Mutating a helical minibinder against a winged helix-turn-helix regulator

The binder covered a largely helical surface of a winged helix-turn-helix transcriptional regulator from Gammaproteobacteria, where tyrosines and aliphatic side chains lay among charged ones. Structures and outcomes alike were computed, so every statement about binding here is a prediction and none is a measurement.

Target sequence: MTDSTLQTKNTASKAKSRVAPCFALSLRKANRVLTQFYDRDMSPHGIKITQFAILRAVYYLGEATNRSLQNVLVLDQTTLSRNLKPLLRDGYLETRPGRDKREKVLQLTAAGKQLFHAAAEDWQQTQSDLKALLGDELIAQLLTVGDAIVDLKDTSS

Starting binder, 87 residues: DEEEEEERRRRMEELARMFRELLEEFEENGASMEEVIEEAERLIQEVARRLSGLSYRELARLFEDMDDIFMNFMDRLRELFRRREAQ

Backbone model:
């Protein structure tokens, strides 16, 4: 009953058969569930969480270029364009020439600001709900892990 | 970088103080809710403009700080507005 050799052998056998979980798949599952929480609450506004993030960024910046939005939101051009089209079509965003006139900038319309304010209230509630469900410590770990992974984007620069 | 982080912190503290002053103007001077929100928007965008050119990580932190400051400001403003209507 105290044979440490058998205990060690069994432990080694289990370690040999284990493969670490795929990090990318683990994050994809977590992101899917998390996004569903936000998109559910964004649905009455006719937008998804990514579109809320765009409105928020433009609201705080006052105006933004496509390049600046891609950088701050970590979105490729195709994904950004797909999310911008409904916001432009529905009159929440508009384009204007920048100071350079060669550069187009996005800004919120009055309707876009109204949408941002209304959606932000629901977003705050979703933030509170998730903090209650997961706890402050786990949320802080989530944000730390997210930042660390996003920072890998710049390691080849 | 450390100097930019310190400047961001100073600007956020200054923004929070200005928001407290706006709430006092709403409560004491009868400013409209719309006027107070428009001035808060201007202050946020002025801070963001002065800090533009930051890395994506620094901008993300800026937005998180603005969420805290601005959303708290909006919650307090709505509370004060509700009390004004009850009178």
């Amino acid at each position: 009953m105290t044979d440490s050799t058998l205990q060690t052998k069994n432990t080694a056998s289990k370690a040999k058969s284990r493969v670490a979980p795929c990090f990318a798949l683990s994050l994809r599952k977590a992101n899917r569930v998390l996004t569903q929480f936000y998109d559910r609450d964004m649905s009455p506004h006719g937008i998804k969480i990514t579109q809320f993030a765009i409105l928020r960024a433009v609201y705080y910046l006052g105006e933004a270029t496509n390049r600046s939005l891609q950088n701050v939101l970590v979105l490729d051009q195709t994904t950004l364009s797909r999310n911008l089209k409904p916001l432009l079509r529905d009159g929440y965003l508009e384009t204007r020439p920048g100071r350079d006139k060669r550069e187009k900038v996005l800004q919120l319309t009055a309707a876009g600001k109204q949408l941002f304010h209304a959606a932000a209230e629901d977003w705050q509630q979703t933030q509170s709900d998730l903090k209650a469900l997961l706890g402050d410590e786990l949320i802080a770990q989530l944000l730390t892990v997210g930042d660390a992974i996003v920072d890998l984007k710049d390691t080849s620069s | 970088d450390e100097e930019e982080e310190e400047e961001r912190r100073r600007r956020m503290e200054e923004l929070a103080r200005m928001f407290r002053e706006l709430l006092e103007e709403f409560e004491e001077n009868g400013a409209s809710m719309e006027e107070v929100i428009e001035e808060a928007e201007r202050l946020i965008q002025e801070v963001a403009r002065r800090l533009s050119g930051l890395s994506y990580r620094e901008l993300a932190r800026l937005f998180e700080d603005m969420d805290d400051i601005f959303m708290n400001f909006m919650d307090r403003l709505r509370e004060l507005f509700r009390r004004r209507e009850a009178q």

The binder's second helix ran past target residues Y59 to G62, while its third reached across Y60, L61 and V72 towards W123 and D151. Each mutant was compared with the parent, the best design up to that point.

The sequence containing R78N was predicted to bind more loosely than the parent. R78, on the third helix, had formed a salt bridge with target E121. The shorter, neutral asparagine made no lasting contact, and the lost charge pair probably explained the decline.

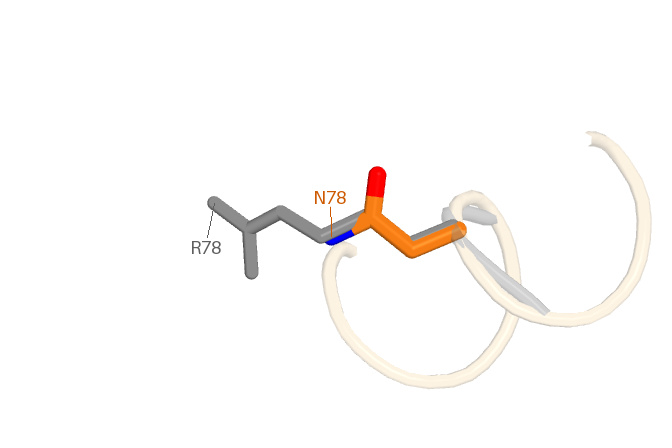
R78N, with the old binder overlaid on the new pose and no target residue near enough to draw; close-ups show old side chains in gray, new ones in orange and target residues in blue. The close-ups each come from a single predicted structure, whose polar contacts are dashed; a bond that most other predictions lack is treated as absent in the text.

Set against the parent, E41V/I44L/F63D was predicted to be far worse, and no reliable complex emerged. Binder E41 had engaged target Y59 and K113, I44 had rested on Y60, and F63 had lain among A57, Y60, L61 and V72. A carboxylate in that nonpolar patch was a likely cost, although the mutations were not separated.

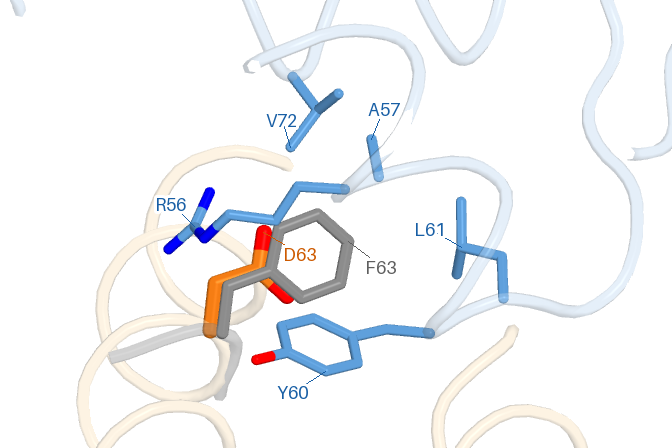
F63D, overlaid on the parent's pose, with target R56, A57, Y60, L61 and V72.

In the R57Q/M71H mutant, predicted recognition of the target was much poorer, with no dependable pose. Glutamine could not reproduce the salt bridge from binder R57 to target D151, and histidine may have fitted less well than flexible methionine against A120, W123 and Q124.

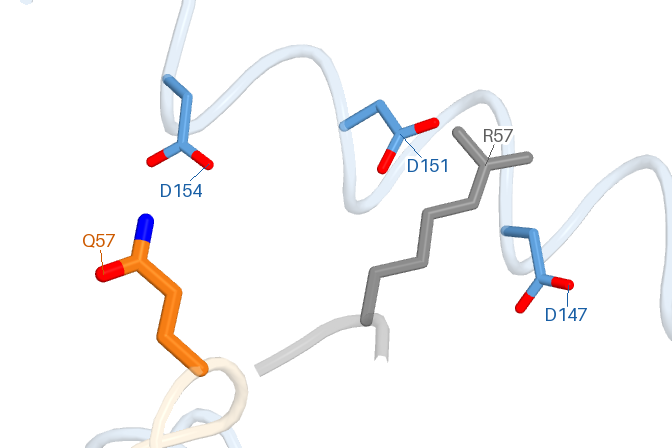
R57Q, overlaid on the parent's pose, with target D147, D151 and D154.

With Q45F/A48L in place, modelled binding was far weaker and the binder could not be placed with confidence. Q45 had hydrogen-bonded to the backbone of target Y59, and A48 had sat against L61. Phenylalanine could not make that bond, and the larger side chains may have crowded the second helix away.

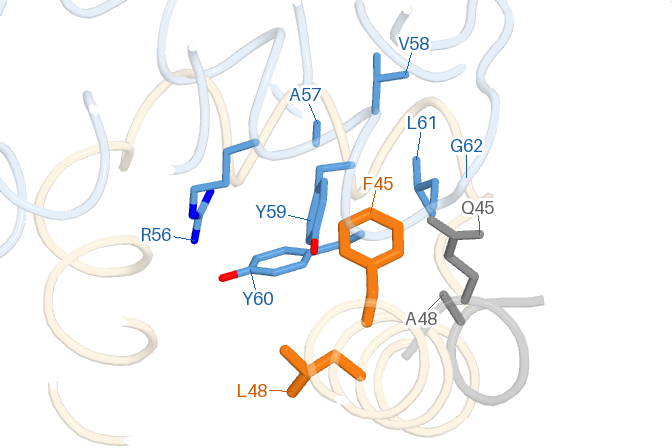
Q45F/A48L, overlaid on the parent's pose, with target residues R56 to G62.

With R57K applied, predicted binding was enhanced, and this mutant became the parent. Lysine preserved the salt bridge to target D151. Elsewhere, binder D67 now packed against target R56, and binder D75 hydrogen-bonded to Q124. The gain may have come from a subtle reseating of the third helix with its charge pair intact.

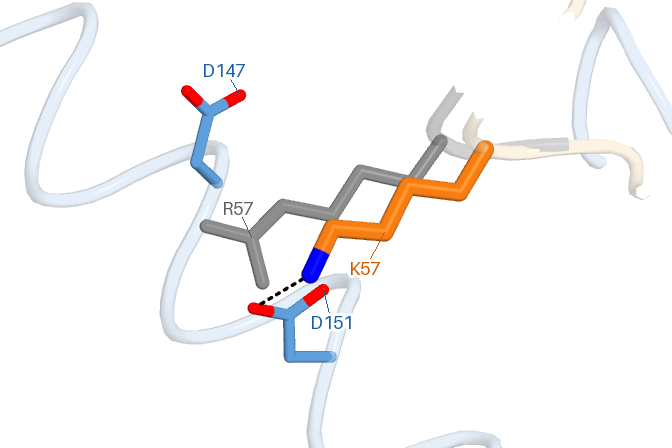
R57K with target D147 and D151.

The E41D mutant was predicted to bind worse and was dropped. The shorter acid exchanged a salt bridge with target K113 for hydrogen bonds to Y59 and H117. Binder I44 gained contact with Y59, but Q45, A48 and D67 lost their packing on target G62, L61 and W123, respectively. In this parent, the exchange apparently did not pay.

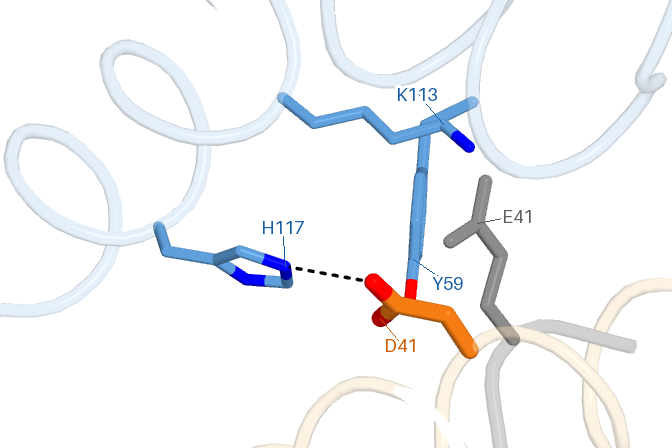
E41D with target Y59, K113 and H117.

The sequence containing A48G/F63Y/F70K was predicted to bind far more loosely, and gave no trustworthy pose. It removed a methyl group beside target L61, added a hydroxyl to the nonpolar patch around A57, and replaced the ring lying on Y59 and H117 with a charged chain. Any of these could have contributed.

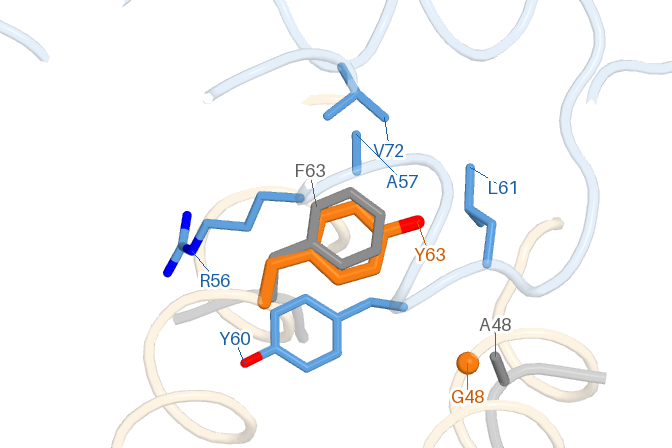
F63Y and A48G with target R56, A57, Y60, L61 and V72.

Compared with the parent, Y56G/L59F/F63V was computed to be worse. Glycine gave up the contacts of binder Y56 with target N71 and V150, and valine at 63 no longer reached Y60. The new F59 extended from target V72 to L61 and S68, but this apparently did not offset the losses, which included the backbone hydrogen bond made by binder Q45.

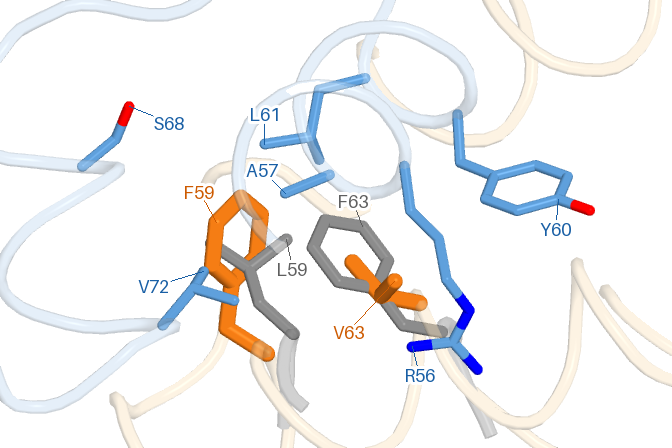
F63V and L59F with target R56, A57, Y60, L61, S68 and V72.

In the A48G/F63Y mutant, predicted recognition was far poorer than in the parent, again without a credible complex. The earlier failure therefore had not required F70K. Burying a tyrosine hydroxyl near target A57 and L61 was a plausible penalty, but its effect could not be separated from that of the glycine.

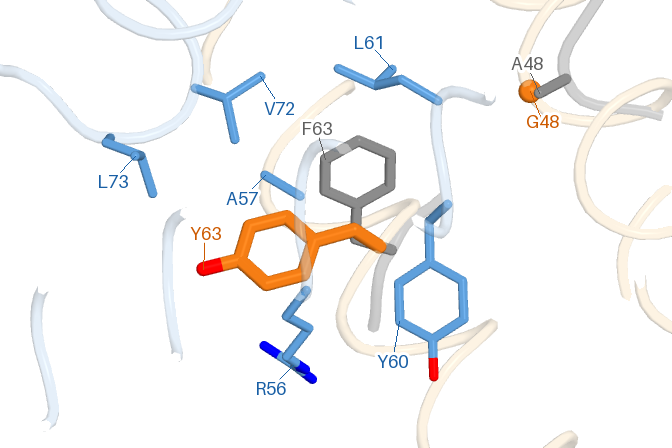
F63Y and A48G with target R56, A57, Y60, L61, V72 and L73.

With Y56D in place, computed binding was much weaker. Aspartate hydrogen-bonded to target N71 but lost the tyrosine's packing and backbone hydrogen bond at V150. Binder E64 also came close to the like-charged target D147. A small acid presumably made a poor substitute for an aromatic ring beside this acidic stretch.

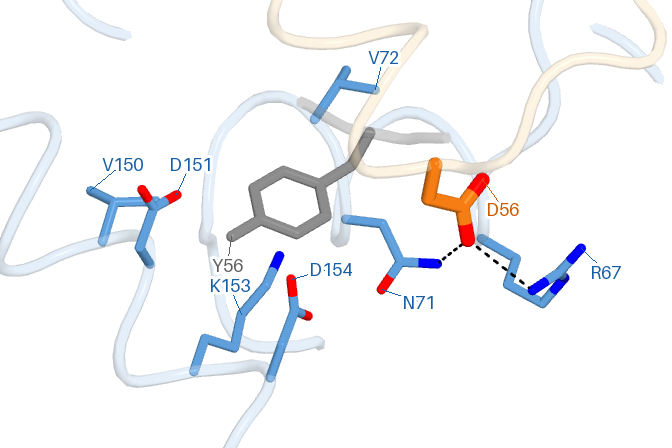
Y56D with target residues including N71, V72, V150, D151 and D154.

With Y56N/F70I applied, predicted binding was greatly reduced and no convincing pose remained. The mutations removed the rings that had met target N71 and V150 on one side and Y59 and H117 on the other. The result fitted a need for bulk at binder position 56, though F70I may have shared responsibility.

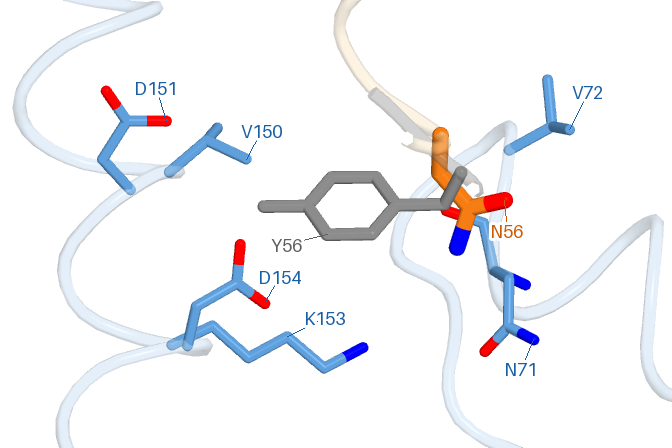
Y56N with target residues including N71, V72, V150 and D151.

The D67G mutant was predicted to bind far worse and was discarded, having no well-defined pose. Binder D67 had formed a salt bridge with target R56, hydrogen-bonded to Y60 and packed against W123. Glycine could supply none of these side-chain interactions and may also have loosened the helix.

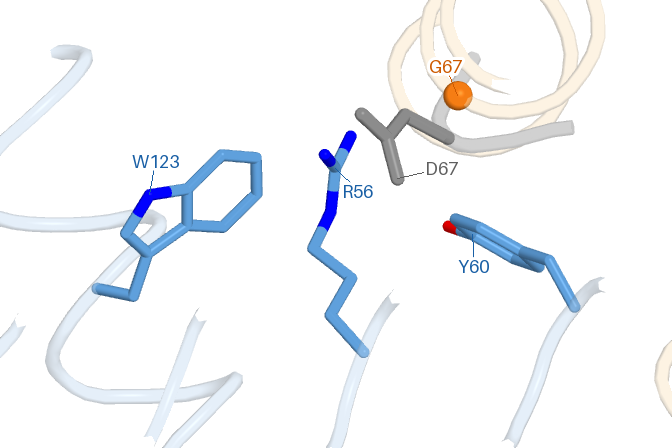
D67G with target R56, Y60 and W123.

The sequence containing E41D/F63I/D75R was predicted to bind more tightly and became the parent. D41 again hydrogen-bonded to target Y59 and H117. I63 stayed against A57, Y60 and L61, while binder L59 gained contact with L61. R75 lost the hydrogen bond to Q124 and found no steady partner. Since E41D alone had been unfavorable, the gain presumably depended on one or both of its companions, but the contacts did not show which.

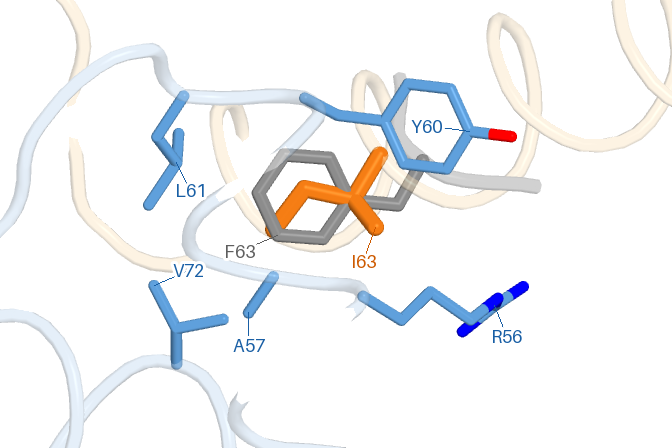
F63I with target R56, A57, Y60, L61 and V72.

Relative to this parent, F70Y/R78P was predicted to be worse. Tyrosine kept the ring's packing on target Y59, Y60 and H117 and added a hydrogen bond to H117, although binder I37 lost contact there. Proline abolished the salt bridge to E121, as asparagine had, and may have distorted the helix. Position 78 was thus the likelier cause.

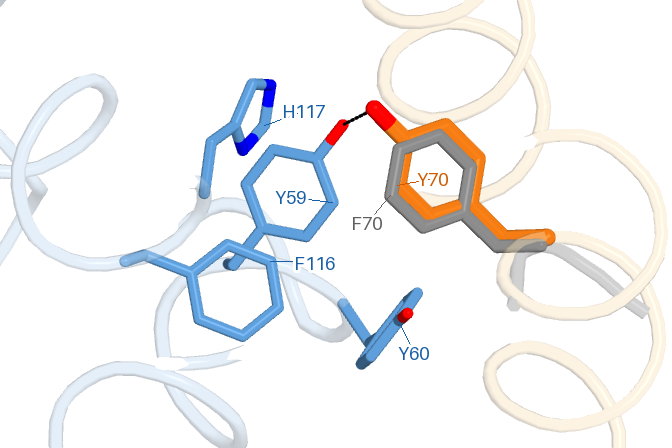
F70Y with target Y59, Y60, F116 and H117.

In the A48G/F70L mutant, predicted recognition improved, and both mutations were kept. Leucine remained on target Y59 and Y60 but met F116 in place of H117. Glycine only grazed Y60 and L61, yet binder Q45 and R49 gained packing on G62, perhaps because the second helix could approach more closely. Neither mutation was tested alone, but the tolerance of glycine here suggested that F63Y had caused the earlier A48G/F63Y failure.

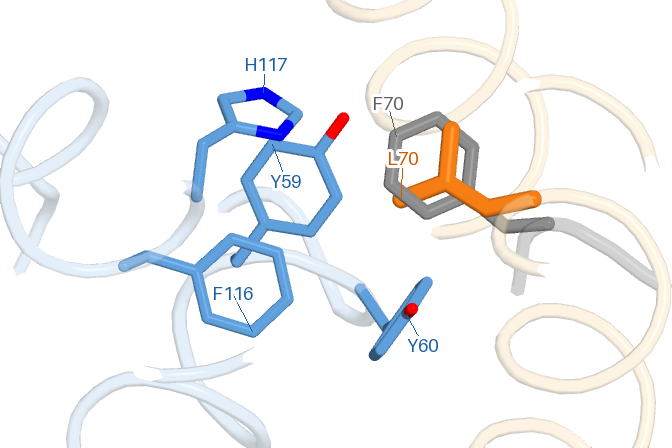
F70L with target Y59, Y60, F116 and H117.

This last mutant was the best overall. It carried E41D/A48G/R57K/F63I/F70L/D75R and was predicted to bind far better than the starting design, with a confidently modelled interface.

Final binder: DEEEEEERRRRMEELARMFRELLEEFEENGASMEEVIEEADRLIQEVGRRLSGLSYKELARLIEDMDDILMNFMRRLRELFRRREAQ

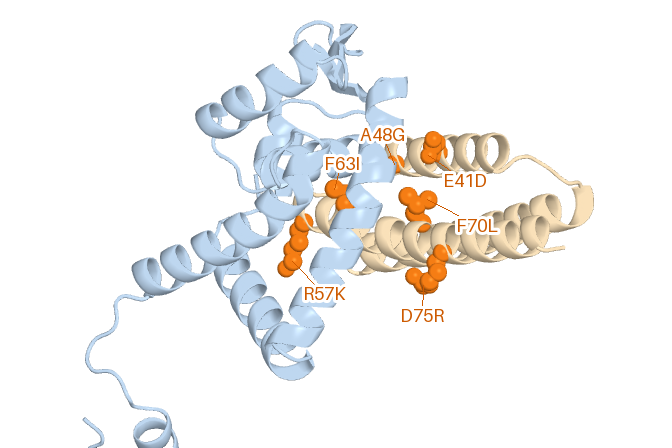
The final complex, with the target in pale blue, the binder in pale orange and side chains that differ from the start as orange spheres.

The predictions favored a nonpolar core over target A57, Y59, Y60, L61 and V72, supplied by binder I44, L59, I63, M66 and L70, with an aromatic residue at 56 beside N71. Around this core they favored an acid at 67 for target R56 and Y60, lysine at 57 for D151 and arginine at 78 for E121. The best design also kept M71 against target A120 and Q124, hydrogen bonds from D41 and Q45 to Y59, and a very small residue at 48. Single mutations argued against removing the charge at 67 or 78, or placing an acid at 56. Combined mutations argued, less certainly, against polar groups at 63 and added bulk at 45 and 48.